# Nanobody mutations at a helical face of FliS

A methionine lies on a helical face of FliS, the flagellar export chaperone from Brevibacillus, offering a flexible, hydrophobic side chain in a site that also holds glutamates, histidines and amides. The binder modelled against this face is a nanobody (VHH). All structures here are computational predictions, and each outcome is calculated from the modelled interface rather than measured.

Target sequence: MSNLLQQNAYLRNSIDTAQPAQLLIMLYDGAIKFAKLTIEAIKENKIVEAHNYNLRVQNIIEELMSTLNHDYEISKQLHSLYEFYLHLLITANMTKDIAPIQEFLAQFTELRNSWLQASKVARSNG

Starting nanobody: DVQLQESGGGLVQAGGSLRLSCAASGSLLDARSSGWWRQAPGKEREFVARISREGVTFLADSVKGRFTISIDSAENTLALQMNRLKPEDTAVYYCFAYYSRAYWGQGTQVTVSS

Residues are numbered sequentially along each chain, without an antibody numbering scheme. At the start, the target's Met94 meets the binder's framework residues Trp37 and Trp104, along with Phe96 and Tyr98 of the CDR3 loop. Arg32 in CDR1 and Arg53 in CDR2 pair with the target's Glu62, while other CDR2 residues lie along target His79, Glu83, Phe84 and His87. Each design is made from, and compared with, the best one so far, called the current lead.

## Design 1: V56T and S100T

Together, V56T and S100T give a predicted gain over the starting nanobody. In CDR2, Val56 rests against the target's Glu83; threonine has a similar shape, keeps that contact and adds a hydrogen bond. In CDR3, Thr100 does what serine did, touching target Leu55 and making a backbone hydrogen bond with target His51. The binder's Glu54 also gains a hydrogen bond to target His79, but comes close to the like-charged Glu83. This design alone cannot divide the credit, and both mutations carry forward.

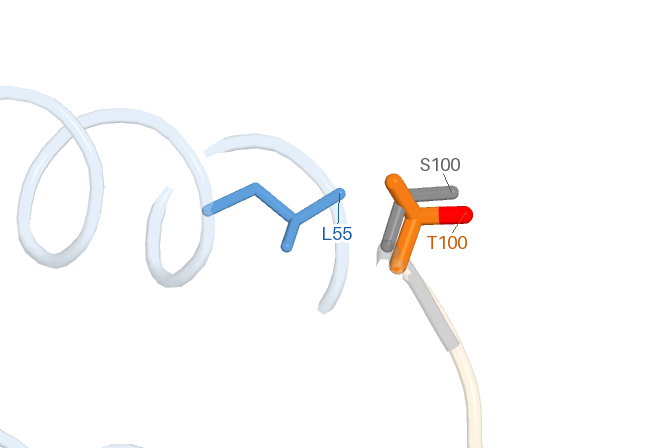
S100T beside the target's Leu55, with the old side chain in gray, the new one in orange and the target residue in blue. Here and below, any dashes link polar atoms that lie close in one sampled model; a bond that most other predictions lack is treated as absent in the text.

## Design 2: S52I and T100Y

With S52I and T100Y, the modelled interface deteriorates sharply, and the nanobody can no longer be placed reliably. Isoleucine lacks the hydroxyl that suits Ser52, in CDR2, to its hydrogen bond with target Glu83, while tyrosine brings a large ring to the position beside target Leu55. Either could be responsible, and neither is kept.

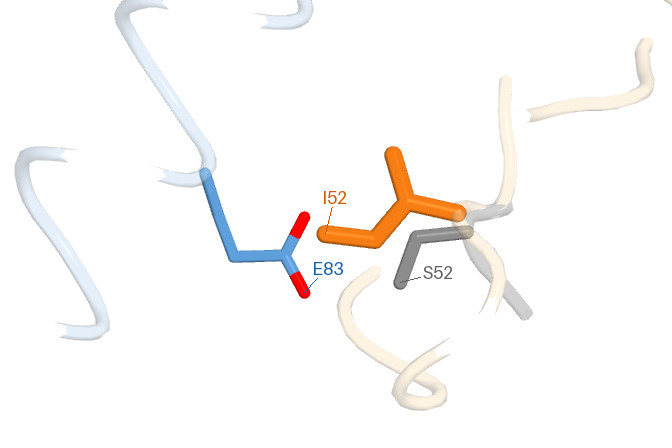
S52I near the target's Glu83, with the variant laid onto the earlier design's pose.

## Design 3: R53Y and F96G

Pairing R53Y with F96G brings a large predicted loss. In the current lead, Arg53 forms a salt bridge with target Glu62 and Phe96 lies against target Met94. The mutations remove the charge from one and the whole side chain from the other. No dependable binding geometry emerges, so their separate costs are unknown.

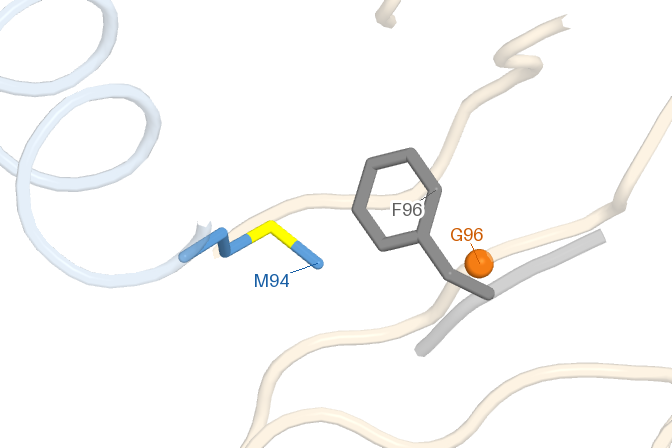
F96G shown with the target's Met94.

## Design 4: E54H

E54H is predicted to boost binding. Glu54 in CDR2 hydrogen-bonds to target His79, but holds a negative charge near target Glu83. Histidine gives up the bond, rests against His79 and removes the pairing of like charges. Relief of that repulsion plausibly outweighs the lost bond. This design becomes the current lead, carrying E54H, V56T and S100T.

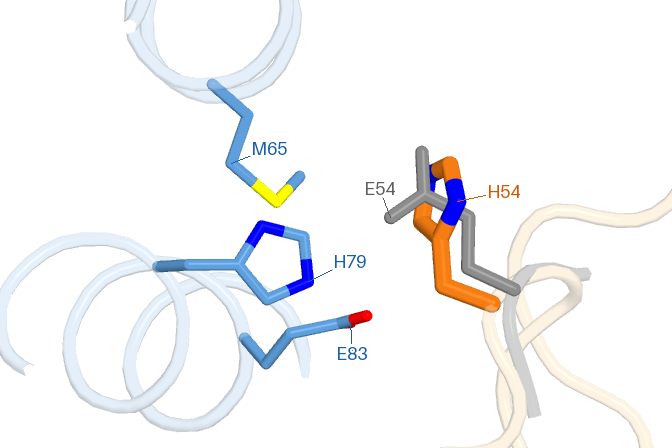
E54H among the target's Met65, His79 and Glu83.

## Design 5: Y98Q

A large predicted loss follows from Y98Q. Tyr98 in CDR3 does two jobs: it hydrogen-bonds to target Gln58 and Asn93, and it fits against Gln58, Ile90 and Met94. Glutamine retains only the bond to Gln58, suggesting that a polar group cannot stand in for the whole tyrosine. The binder's Thr100 also loses its hold on target His51 and Leu55, and its Ser33 leaves target Ile90. New contacts from binder Arg50 to target His87 and Ile90 do not compensate.

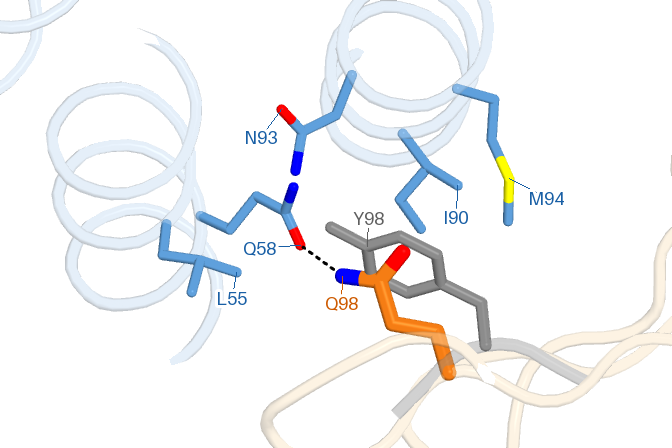
Y98Q with the target's Leu55, Gln58, Ile90, Asn93 and Met94.

## Design 6: Y98T

Y98T is predicted to diminish binding greatly. Threonine only grazes target Ile90 and Met94, and the tyrosine's hydrogen bonds to Gln58 and Asn93 disappear. It still has a hydroxyl, but probably on too short a side chain to reach those partners. The binder's Ala102 also loses contact with Met94, and its Thr100 with Leu55, although its Arg32 and Arg50 now reach Ile90.

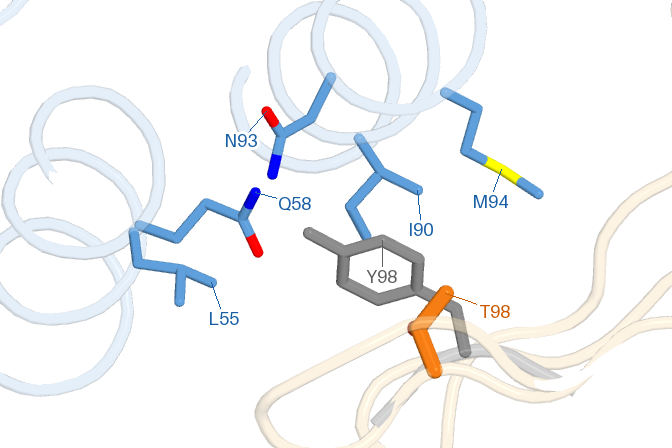
Y98T facing target residues including Gln58, Ile90, Asn93 and Met94.

## Design 7: H54R and Y98M

When H54R and Y98M are combined, the modelled interface deteriorates severely. Arg54 trades the histidine's contact with target His79 for a salt bridge to Glu62 and contact with Met65. Met98 merely brushes target Asn93 and Met94, making none of the tyrosine's hydrogen bonds. The earlier mutations at position 98 make Y98M the likelier cause, but the effect of H54R is not isolated. Design 4 remains the current lead.

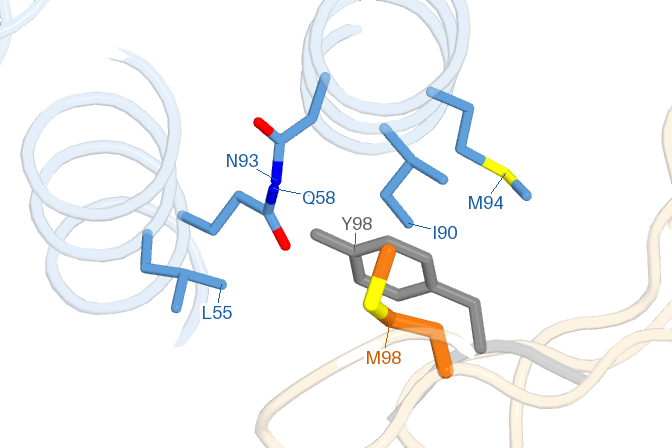
Y98M and the target's Leu55, Gln58, Ile90, Asn93 and Met94.

## Design 8: T100S

T100S, a return to the starting residue, leaves predicted binding about the same. Serine and threonine both touch target Leu55 and support the backbone hydrogen bond with His51, so the extra methyl group seems to matter little. This hints that V56T accounts for the gain in design 1, although position 54 differs between the two comparisons. The current lead keeps Thr100.

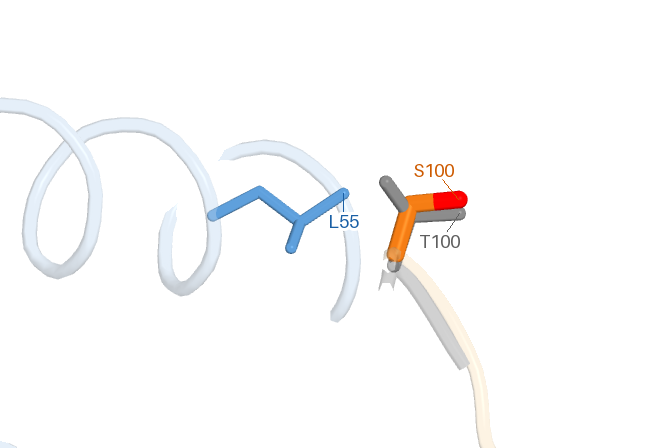
T100S next to the target's Leu55.

## Design 9: R50Q

R50Q produces neither a clear predicted gain nor a loss. Arg50 in CDR2 lies against target His87, and glutamine keeps that contact while adding a hydrogen bond to the same residue. Meanwhile, the bond between binder Thr56 and target Glu83 disappears. The two changes may offset each other, or both may be minor. The mutation is not carried forward.

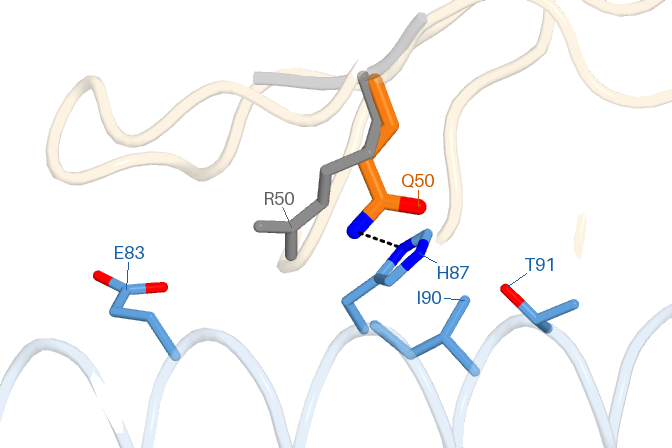
R50Q with the target's Glu83, His87, Ile90 and Thr91.

## Design 10: S52V and Y98L

S52V with Y98L causes a heavy predicted loss and leaves the nanobody's placement uncertain. Both mutations replace a hydroxyl-bearing side chain with a purely hydrocarbon one. Valine's side chain cannot reproduce the hydrogen bond from Ser52 to target Glu83, nor can leucine's reproduce those from Tyr98 to target Gln58 and Asn93. Both losses may contribute.

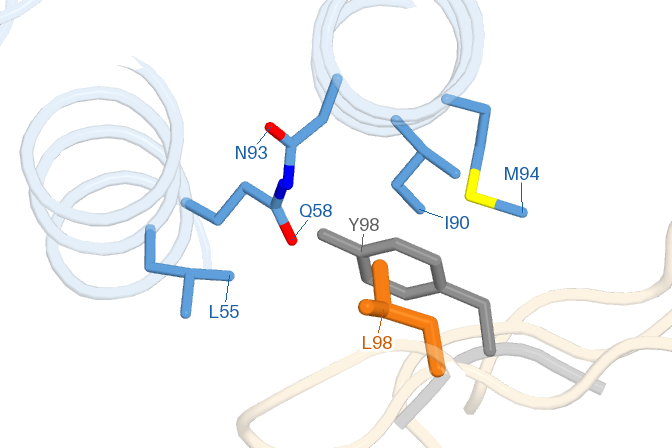
Y98L alongside the target's Leu55, Gln58, Ile90, Asn93 and Met94.

## Design 11: R32Y and F96R

The combination of R32Y and F96R is predicted to diminish binding drastically. In the current lead, Arg32 of CDR1 forms a salt bridge with target Glu62 and hydrogen bonds with Gln58 and Asn59. Tyrosine removes that charge, while F96R introduces one where a ring lay against the target's hydrophobic Met94. Both look chemically unsuitable, but there is no trustworthy model of the complex to show what either does.

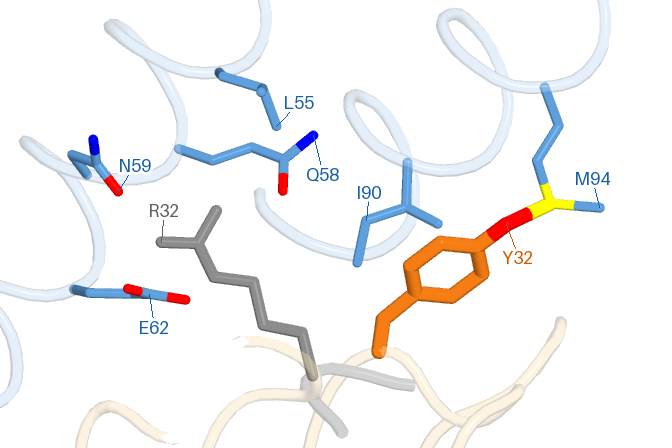
R32Y amid target residues including Gln58, Asn59 and Glu62.

## Design 12: R32Q

With R32Q alone, the modelled interface deteriorates. Glutamine hydrogen-bonds to target Glu62 and touches Ile90, but the arginine's salt bridge is gone, along with its bonds to Gln58 and Asn59. Elsewhere, binder Ser33 loses contact with Ile90 and binder Arg50 gains a bond to target His87. Arginine probably suits this patch because its broad, charged tip can serve an acid and neighbouring amides at once. Arg32 stays.

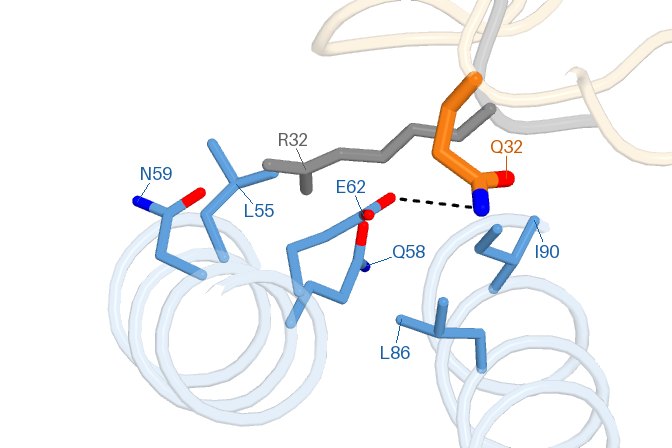
R32Q near the target's Gln58, Asn59, Glu62 and Ile90.

## Design 13: R32G and S33F

Mutating adjacent CDR1 residues with R32G and S33F leads to a large predicted loss, and the complex has no well-defined arrangement. Glycine removes the side chain that engages target Gln58, Asn59 and Glu62, and may loosen the loop. Phenylalanine could also crowd the spot where the small Ser33 meets target Ile90. The two effects cannot be separated.

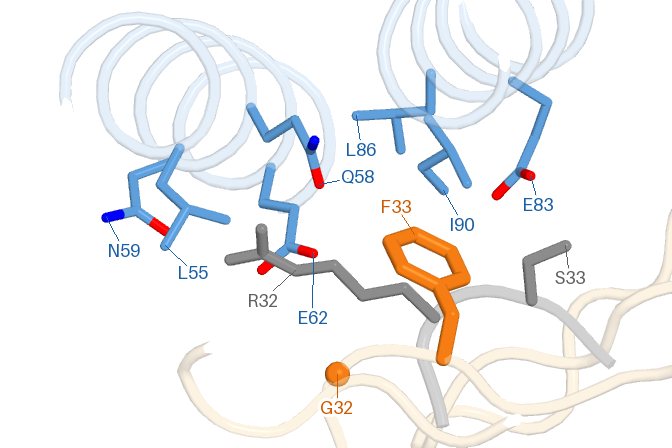
R32G and S33F with target residues including Gln58, Asn59, Glu62 and Ile90.

## Design 14: A102L

A102L makes the modelled interface deteriorate markedly. Both alanine and leucine at this CDR3 position touch target Met94, and the only other difference is a new contact between binder His54 and target Met65. The contacts do not explain the result. The larger side chain might strain the loop or its neighbours, but that is conjecture. The current lead keeps Ala102.

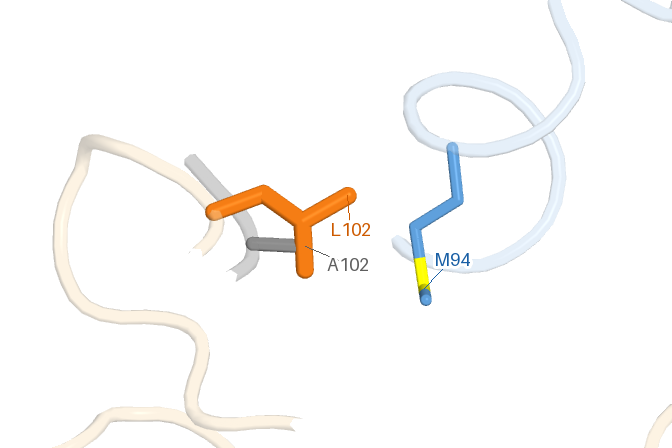
A102L beside the target's Met94.

## Design 15: R32E and S33W

R32E and S33W together are predicted to diminish binding severely, and no reliable bound position is found. Glutamate reverses the charge of a residue that pairs with target Glu62, which would be expected to turn attraction into repulsion. Tryptophan adds considerable bulk where Ser33 touches target Ile90. Charge, crowding or both could be at fault.

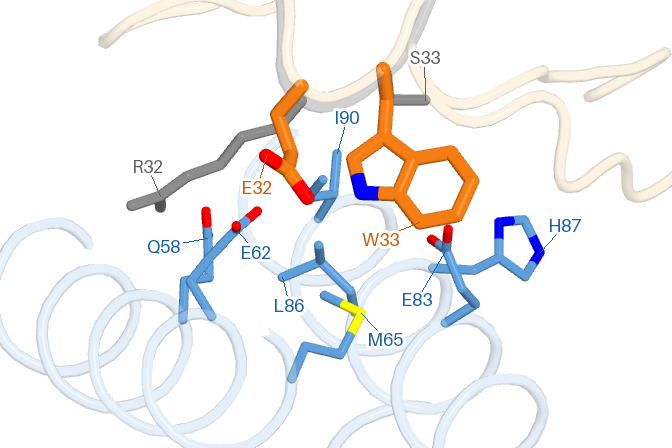
R32E and S33W laid onto the earlier design's pose, near the target's Gln58, Glu62, His87 and Ile90.

## Design 16: F58K

F58K results in a predicted loss. Phe58 in CDR2 spreads across target Glu83, Phe84 and His87, whereas lysine keeps only the contact with His87 and forms no salt bridge with Glu83. Binder Arg32 also stops resting against target Gln58. A broad aromatic face appears more useful here than a positive charge, despite the nearby acid, and Phe58 is retained.

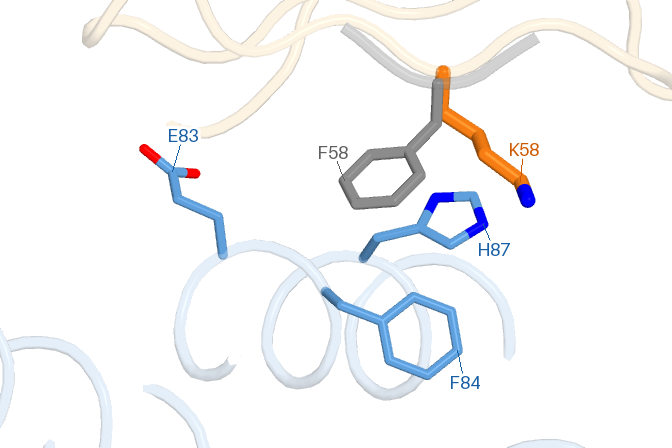
F58K opposite the target's Glu83, Phe84 and His87.

## Design 17: R50S

With R50S, the modelled interface improves. Arginine lies against target His87, while serine scarcely reaches it, and the hydrogen bond from binder Thr56 to target Glu83 is lost as well. These contacts offer no reason for a gain. A small residue may ease crowding or avoid the cost of immobilising a long side chain, which would fit the lack of benefit from the longer glutamine. R50S joins the current lead.

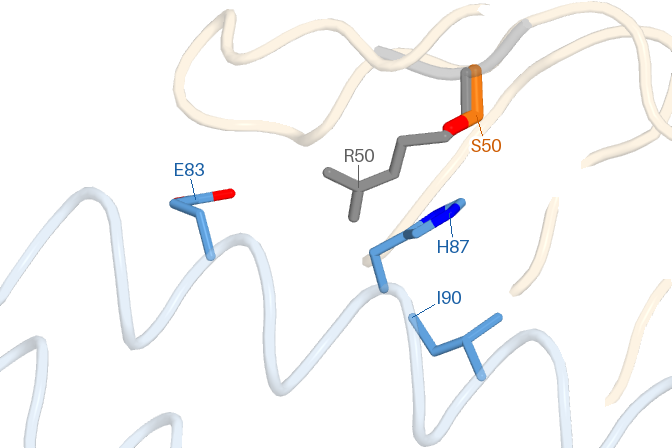
R50S with the target's Glu83, His87 and Ile90.

## Design 18: Y98P

Y98P gives a large predicted loss against the new current lead. Proline touches target Ile90 but keeps none of the tyrosine's interactions with Gln58, Asn93 or Met94. Binder Ser33 also parts from Ile90, and binder Thr100 from target Leu55. Proline may distort CDR3, though the missing ring and hydrogen bonds are the simpler explanation, given the other mutations here. Tyr98 stays.

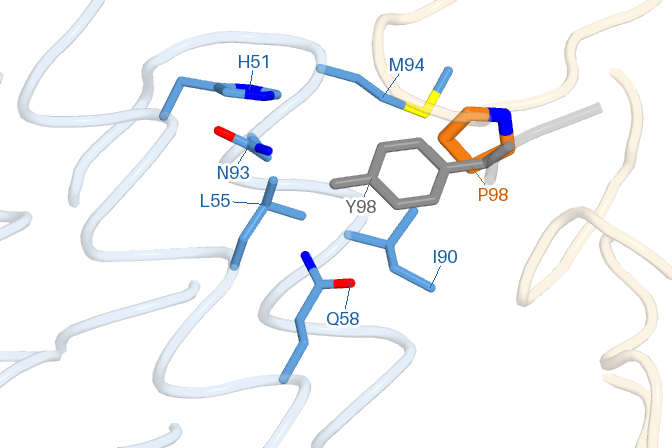
Y98P among the target's His51, Leu55, Gln58, Ile90, Asn93 and Met94.

## The resulting nanobody: R50S, E54H, V56T and S100T

Design 17 is the best overall, with a large predicted gain over the starting nanobody and a confidently modelled interface.

Final sequence: DVQLQESGGGLVQAGGSLRLSCAASGSLLDARSSGWWRQAPGKEREFVASISRHGTTFLADSVKGRFTISIDSAENTLALQMNRLKPEDTAVYYCFAYYTRAYWGQGTQVTVSS

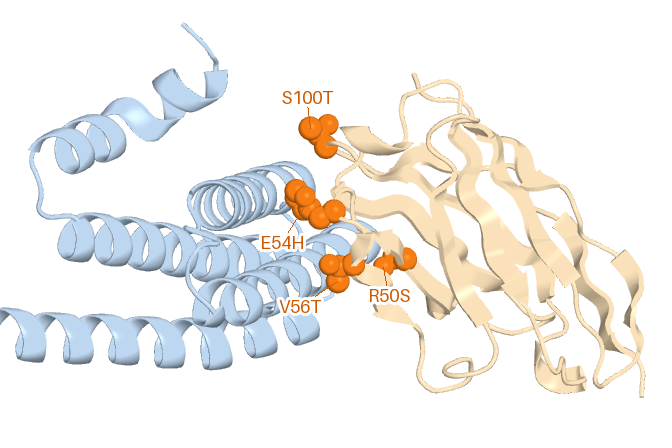
The whole final complex, with FliS in pale blue, the nanobody in pale orange and the side chains that differ from the start as orange spheres.

## What FliS wants from a binder

The predictions most clearly favor tyrosine at binder position 98, where it combines contact with target Ile90 and Met94 with hydrogen bonds to Gln58 and Asn93. Glutamine, threonine and proline each bring a large predicted loss on their own. The binder's Trp37, Phe96, Ala102 and Trp104 complete the hydrophobic surroundings of Met94, but more bulk is not necessarily helpful: alanine is strongly preferred to leucine at 102.

Around the target's acids, the models favor arginine at binder position 32, facing Glu62, and histidine over glutamate at 54, near Glu83. The best design also keeps Arg53 paired with Glu62 and Ser52 bonded to Glu83. The evidence for those two, as for binder Ser33 and Phe96, is weaker because they are only mutated alongside other residues.

Against target Phe84 and His87, the predictions favor phenylalanine over lysine at binder position 58, with a small serine nearby at 50. Threonine at 56 is probably helpful, although its hydrogen bond is absent from the final model, and either serine or threonine serves at 100. The changes to avoid are removing the ring at binder position 58 or 98, losing the positive charge at 32, placing an acid beside target Glu83, and adding bulk at binder position 102.